Interviewer: The target is a DnaD domain-containing protein from Domibacillus, with this sequence: MTEDERKIITYVREVSTAQLVQELSDGKLLGTDLRAIGKLRLYRLPEEVKNVLLYCAKCKMSKHINYRDVYKIAARWNRLRVQTAEEAFELAKQEGCFQQQK

The starting minibinder is: GKIRIRVEREGDRSYVRDENGNVLASAPAGQAETQQELYQEHYQLANSIADVQLKYNVDEESLEEAFESAEEIFNFLQ

Folding the sequences together gives this model.
Amino acid sequence: MTEDERKIITYVREVSTAQLVQELSDGKLLGTDLRAIGKLRLYRLPEEVKNVLLYCAKCKMSKHINYRDVYKIAARWNRLRVQTAEEAFELAKQEGCFQQQK
Amino acid sequence: GKIRIRVEREGDRSYVRDENGNVLASAPAGQAETQQELYQEHYQLANSIADVQLKYNVDEESLEEAFESAEEIFNFLQ
């Protein structure tokens, strides 16, 4: 695990999901962002795991998070019982979630 | 089975109610003096809707309508 990857994991572990979404959105939230904060709780993931998911989703999209894809991944990670930011980050790397998709 | 819910703003709070009008949850609404406080009010409302779903078996259509109503309240107060 690289030093940059450790910094990302530290960041996602230290912030709330609401704070993360706000920071990834340059401080301006849309109604769909706020809906997602609520709806992501329904997938019963640890907060740090949700935060990795949202971080990866933002890296895939240049402007806003595609929440439809986020919810599908959240369901899968819940079925896989992903419990830590490290587990989530490694799974996201293996699945190519850090590669841009246009 | 499933219950239906609705979200309504009444005065300085928003309420999550069942079909009979029972309050299942509530959150501040319209009390914010800053943009950050407005976001916090809406976070609380969105989380309250999720709490109700996690505690009860909520009809999916009404759950989506509840989140839509929360967005409308946010947009109105912005």
């Amino acid at each position: 695990m690289t030093e940059d990857e450790r910094k990302i994991i530290t960041y996602v572990r230290e912030v709330s999901t609401a704070q993360l979404v706000q920071e990834l959105s340059d401080g301006k939230l849309l109604g769909t962002d706020l809906r997602a904060i609520g709806k992501l709780r329904l997938y019963r993931l640890p907060e740090e795991v949700k935060n990795v998911l949202l971080y990866c989703a933002k890296c895939k999209m240049s402007k806003h998070i595609n929440y439809r894809d986020v919810y599908k991944i959240a369901a899968r990670w819940n079925r896989l019982r992903v419990q830590t930011a490290e587990e989530a980050f490694e799974l996201a790397k293996q699945e190519g979630c850090f590669q841009q998709q246009k | 089975g499933k219950i239906r819910i609705r979200v309504e703003r009444e005065g300085d709070r928003s309420y999550v109610r069942d079909e009979n009008g029972n309050v299942l949850a509530s959150a501040p609404a319209g009390q914010a003096e800053t943009q950050q406080e407005l976001y916090q009010e809406h976070y609380q409302l969105a989380n309250s809707i999720a709490d109700v779903q996690l505690k009860y078996n909520v009809d999916e259509e009404s759950l989506e309508e509840a989140f839509e109503s929360a967005e409308e309240i946010f947009n109105f107060l912005q």

Designer: All structures and binding effects discussed here are computed predictions, not experimental measurements.

Interviewer: The first variant changes F to D at position 67, in the binder's second helix, where the phenylalanine rests against the target's R35, G38 and K39. Is predicted binding lower or higher afterward?

Designer: Much lower, so the starting design remains the parent, the design on which the next variant is built. The binder no longer has a dependable modelled position on the target. A flat ring probably suits the surface formed by a glycine and the hydrocarbon stems of arginine and lysine. Aspartate complements their charge but is too short and polar to cover that surface.

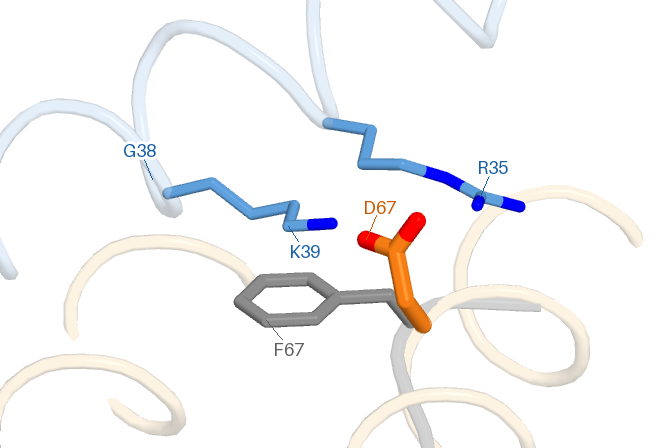
F to D at binder position 67, overlaid on the parent's pose, with the old side chain gray, the new one orange and target residues R35, G38 and K39 blue. Here and below, any dashes link polar atoms that lie close in one sampled model; the text follows the consensus of the predictions, so the two can differ.

Interviewer: Next, Y to F at position 43 comes with F to L at position 67. Y43, in the binder's first helix, touches target residues A18, L29, L34 and I37, and hydrogen bonds to Q22 and the A18 backbone. F67 covers the patch just described. Is predicted binding impaired?

Designer: Yes, severely, according to the prediction, and no clear bound arrangement emerges. Phenylalanine lacks the hydroxyl for those hydrogen bonds, and leucine lacks a broad ring face. Either loss could be responsible.

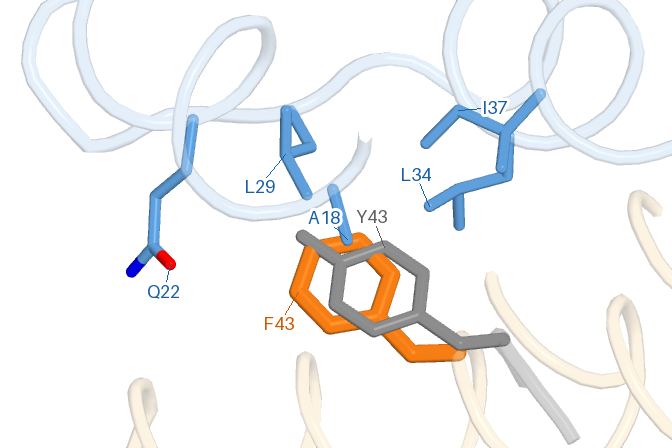
Y to F at binder position 43, with target residues A18, Q22, L29, L34 and I37.

Interviewer: Now F to L at position 67 is paired with L to A at position 54, where the first-helix leucine lies against the target's L42. How well is this variant expected to bind?

Designer: Probably far less well than the parent, and its placement is uncertain. Alanine may leave a gap beside the target's L42. The recurrence of leucine at binder position 67 casts suspicion on it, but neither pair isolates its effect.

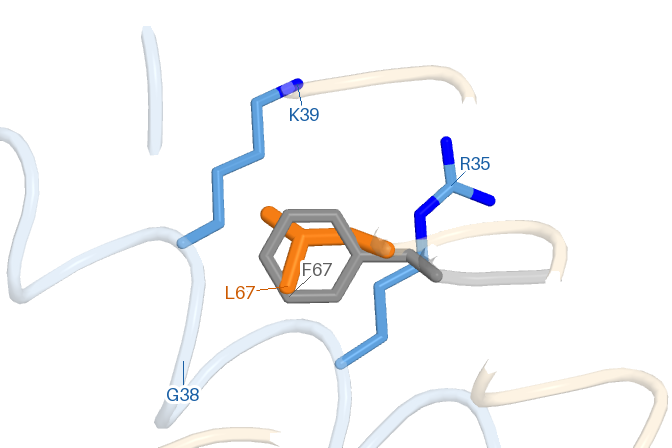
F to L at binder position 67, with target residues R35, G38 and K39.

Interviewer: Take A to W at position 50 with D to W at position 51. In the first helix, A50 sits against the target's R41, and D51 forms a salt bridge with it. Would these substitutions be worth keeping?

Designer: No, predicted binding declines sharply, with no convincing complex. Two bulky tryptophans may crowd that arginine, and one also removes its charge partner. I cannot separate those effects.

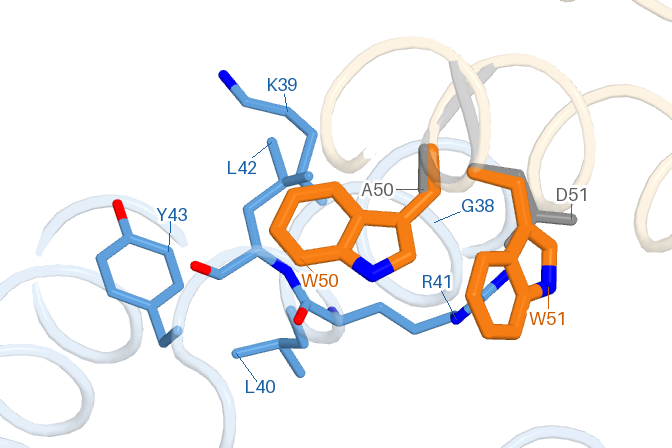
A to W at binder position 50 and D to W at position 51, overlaid on the parent's pose, with target residues G38 through Y43.

Interviewer: Another variant combines A to L at position 50, beside the target's R41, with E to D at position 64. E64, in the second helix, forms salt bridges with the target's R35 and K39. Would this variant be expected to bind less well than the parent?

Designer: Yes, far weaker binding is predicted, and the modelled arrangement is too uncertain to read contacts from. Position 50 may have little room, which would also fit the tryptophan variant. Alternatively, the shorter aspartate may struggle to reach both positive partners.

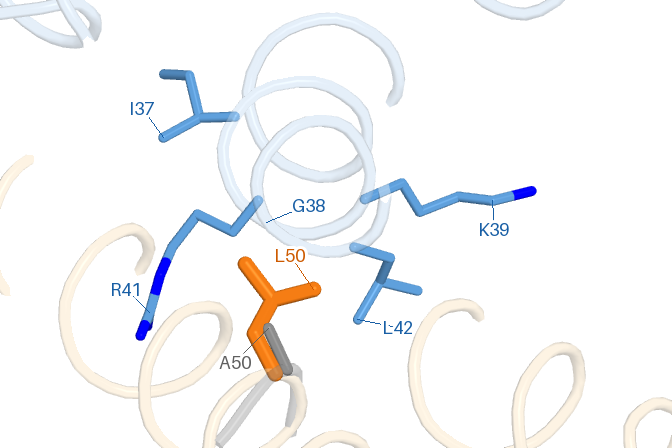
A to L at binder position 50, overlaid on the parent's pose, with target residues I37, G38, K39, R41 and L42.

Interviewer: The binder's L63, in the second helix, only grazes the target's L42. Is the variant with L to I at position 63 predicted to be a better binder than the parent?

Designer: No, it is predicted to be much poorer. I63 makes no lasting target contact, and the neighboring E64 loses its salt bridge to the target's R35. Isoleucine branches close to the backbone and suits helices less well, so it may disturb how this helix sits.

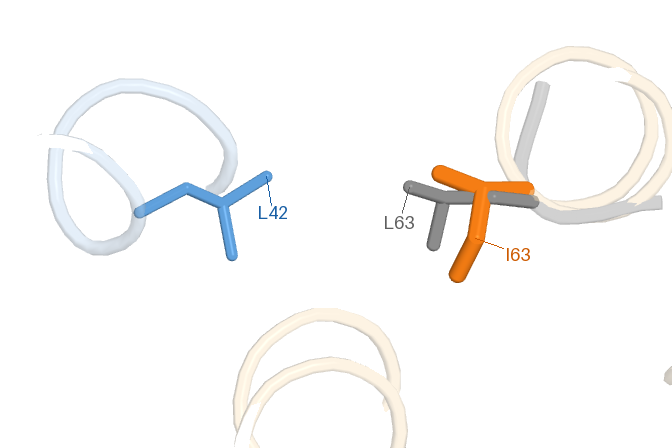
L to I at binder position 63, with target residue L42.

Interviewer: The binder's G1 is in a loop and has no consistent contact with the target. Is computed binding lower or higher after G to S at position 1?

Designer: Lower in the prediction, so the starting design is still the parent. Serine makes no consistent contact either, and the contacts do not explain the decline.

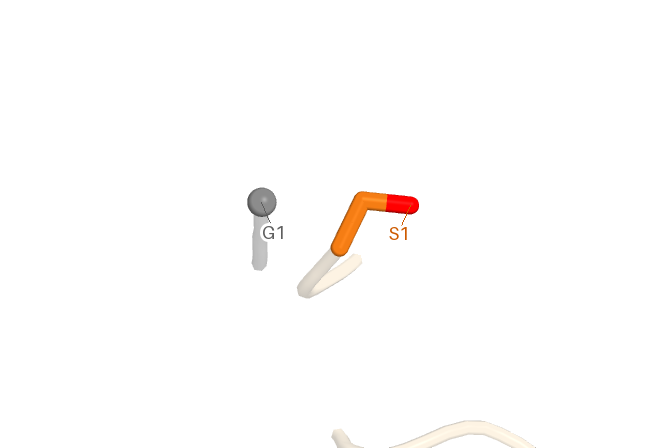
G to S at binder position 1, with no target residue near enough to draw.

Interviewer: In the binder's first helix, Q53 leans on the target's L42. Is modelled binding impaired by Q to S at position 53?

Designer: Not at all; predicted binding is enhanced, and this variant becomes the parent. S53 only brushes the target's L42, and the binder's Y39 loses its hydrogen bond to the backbone of target G27. Those changes do not account for a gain, though a small side chain might fit more easily beside the leucine than a long polar one.

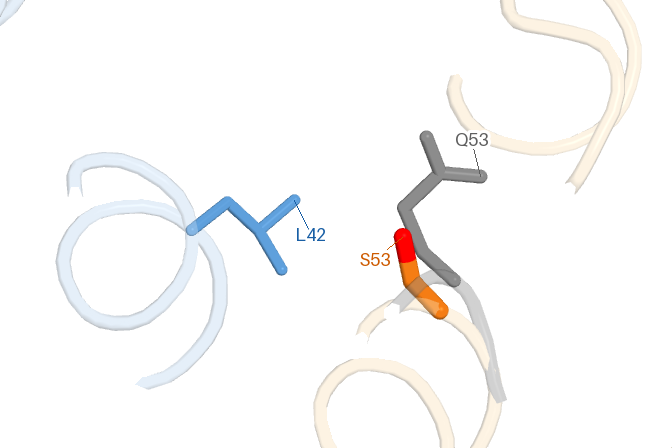
Q to S at binder position 53, with target residue L42.

Interviewer: On that parent comes F to E at position 76, a second-helix site with no regular target contact. Would it be worth keeping?

Designer: Yes, computed binding improves, so E76 joins S53 in the parent. The glutamate does not engage the target steadily either, but the binder's E71 gains a contact with target T32. The benefit may be indirect, through a shift of the helix or extra negative charge on a binder that faces a positive patch.

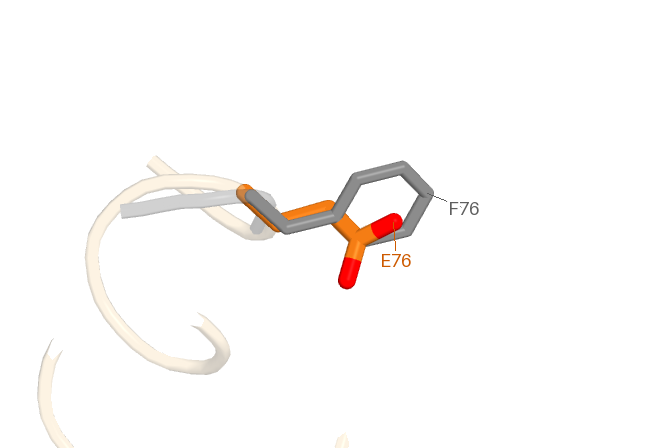
F to E at binder position 76, with no target residue near enough to draw.

Interviewer: With both substitutions in place, consider F to D at position 67 again. The ring still lies across the target's R35, G38 and K39. Is the variant expected to bind less well than this parent?

Designer: Yes, much weaker binding is expected, again without a reliable placement. The substitutions elsewhere apparently cannot make up for the ring's packing, so F67 stays.

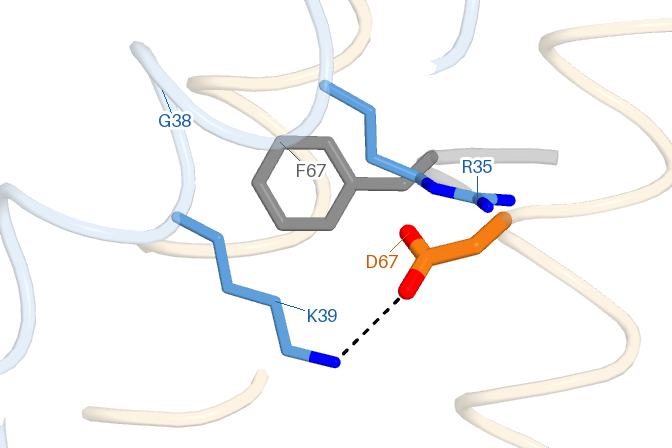
F to D at binder position 67, with target residues R35, G38 and K39.

Interviewer: The binder's N47, in the first helix, hydrogen bonds to the target's R41 through both its backbone and its side chain. Is N to D at position 47 predicted to make a better binder than the parent?

Designer: No, it is modelled as a poorer one. D47 keeps the backbone hydrogen bond and forms a salt bridge with that arginine, so the contacts alone do not explain it. The binder's D51 already pairs with the same residue, and a second acid one helical turn away may cost more in repulsion and lost hydration than it returns.

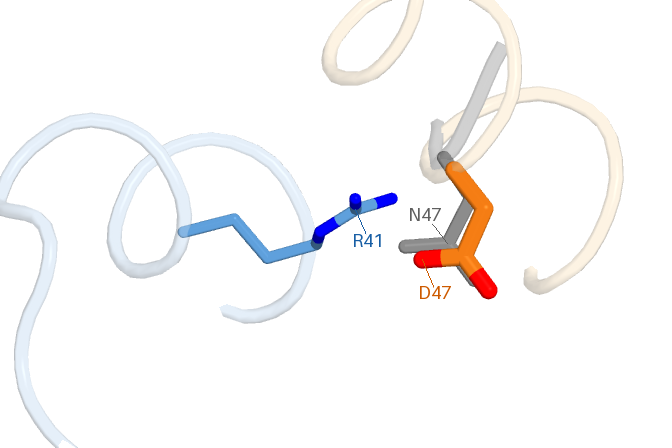
N to D at binder position 47, with target residue R41.

Interviewer: What about F to E at position 67, replacing the ring that meets the target's R35, G38 and K39? Is modelled binding lower or higher?

Designer: It is predicted to be far lower, with no well-defined complex. Glutamate reaches farther than aspartate, yet it also fares badly. Together with the leucine variants, this suggests that the spot favors a broad aromatic surface, despite the positive charges around it.

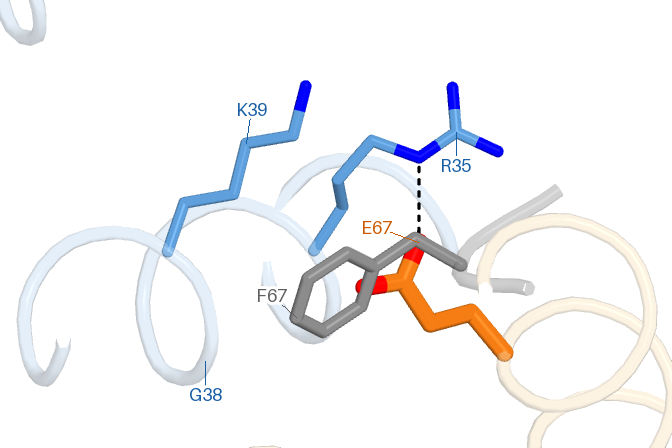
F to E at binder position 67, with target residues R35, G38 and K39.

Interviewer: One turn along the binder's second helix, E71 touches the target's G31, T32 and R35 and forms a salt bridge with that arginine. Is computed binding impaired by E to H at position 71?

Designer: Yes, predicted binding is badly impaired, and the binder cannot be placed with confidence. Histidine is mostly neutral and differently shaped, so it probably gives up the salt bridge and may fit poorly against the target's helix.

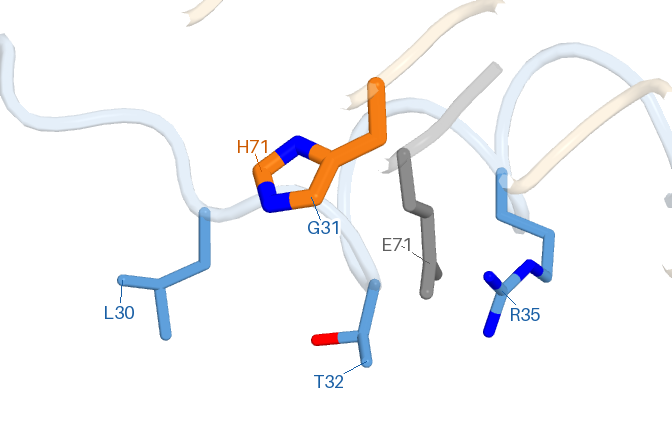
E to H at binder position 71, with target residues L30, G31, T32 and R35.

Interviewer: Next come A to V at position 46 and E to D at position 68. A46, in the first helix, just skims the target's L34 and G38, while E68, in the second, hardly meets its R35. How well is this variant predicted to bind?

Designer: Probably better than before, and both substitutions enter the parent. V46 now settles against the target's L34 and G38, and D68 forms a salt bridge with its R35, although the binder's F67 loses contact with target G38. Valine may fill a small hydrophobic gap, and the shorter acid may place its charge better. Since they arrive together, neither can take the credit alone.

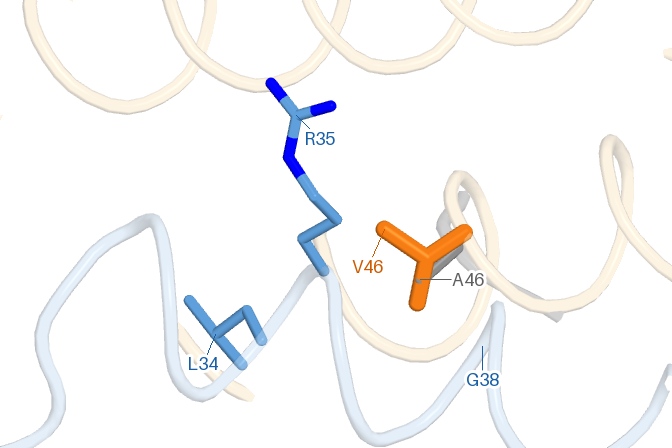
A to V at binder position 46, with target residues L34, R35 and G38.

Interviewer: Now Y to M at position 39 accompanies E to R at position 71. Y39, in the first helix, lies against the target's Q22, K28 and L29 and hydrogen bonds to the L29 backbone. E71 touches target G31 and pairs with R35. Would this combination be worth keeping?

Designer: No, computed binding declines steeply, leaving no trustworthy bound structure. Arginine would put a positive charge beside the target's R35; as with histidine, losing the acid may matter. Methionine also lacks tyrosine's ring and hydroxyl, so either substitution could contribute.

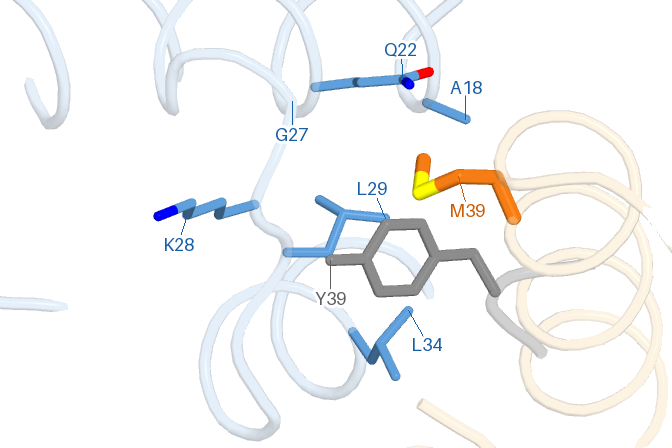
Y to M at binder position 39, with target residues A18, Q22, G27, K28, L29 and L34.

Interviewer: Consider Y to I at position 39 alone, replacing the same tyrosine against the target's Q22, K28 and L29. Would this variant be expected to bind less well than the parent?

Designer: Yes, far weaker binding is predicted, so Y39 stays. I39 retains only the packing against target L29, without the hydrogen bond. Hydrophobicity alone seems insufficient here. Tyrosine's reach and hydroxyl probably both help, which is also consistent with the methionine variant.

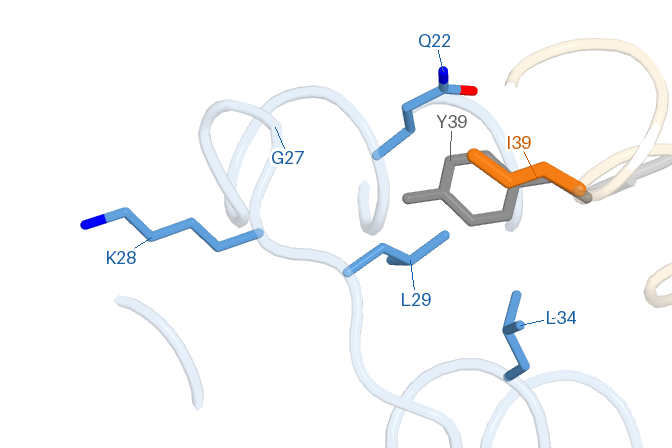
Y to I at binder position 39, with target residues Q22, G27, K28, L29 and L34.

Interviewer: Which design ranks highest overall?

Designer: The one carrying V46, S53, D68 and E76. Its interface is modelled with confidence, and its predicted binding is far better than the starting design's. Its sequence is: GKIRIRVEREGDRSYVRDENGNVLASAPAGQAETQQELYQEHYQLVNSIADVSLKYNVDEESLEEAFDSAEEIFNELQ

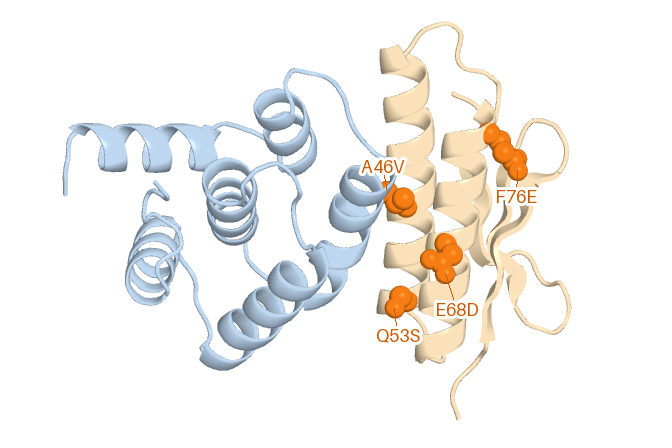
The whole final complex, with the target pale blue, the binder pale orange and the side chains that differ from the start as orange spheres.

Interviewer: What does this target want from a binder?

Designer: The predictions favor two helices that combine close packing with well-placed acids. On the binder's first helix, they favor tyrosines at 39 and 43, which pack around the target's L29 and hydrogen bond to its backbone and to Q22, respectively. Valine at 46 covers the target's L34 and G38. Around target R41, the preferred set is a neutral asparagine at 47, a small residue at 50 and an acid at 51, while serine at 53 and leucine at 54 meet target L42.

On the second helix, they favor an aromatic ring at 67, with acids at 64, 68 and 71 facing the target's R35, and the first also reaching its K39. Leucine at 63 and glutamate at 76 are preferred despite little or no direct contact. The evidence for binder positions 43, 46, 50, 51, 54, 64 and 68 is less certain, because it comes from paired substitutions.

The predictions disfavor trading the ring at 67 for an acid, replacing the tyrosine at 39 with an aliphatic side chain, giving up the acid at 71 and, probably, adding bulk at 50. They also disfavor an acid at 47, even though it makes a salt bridge.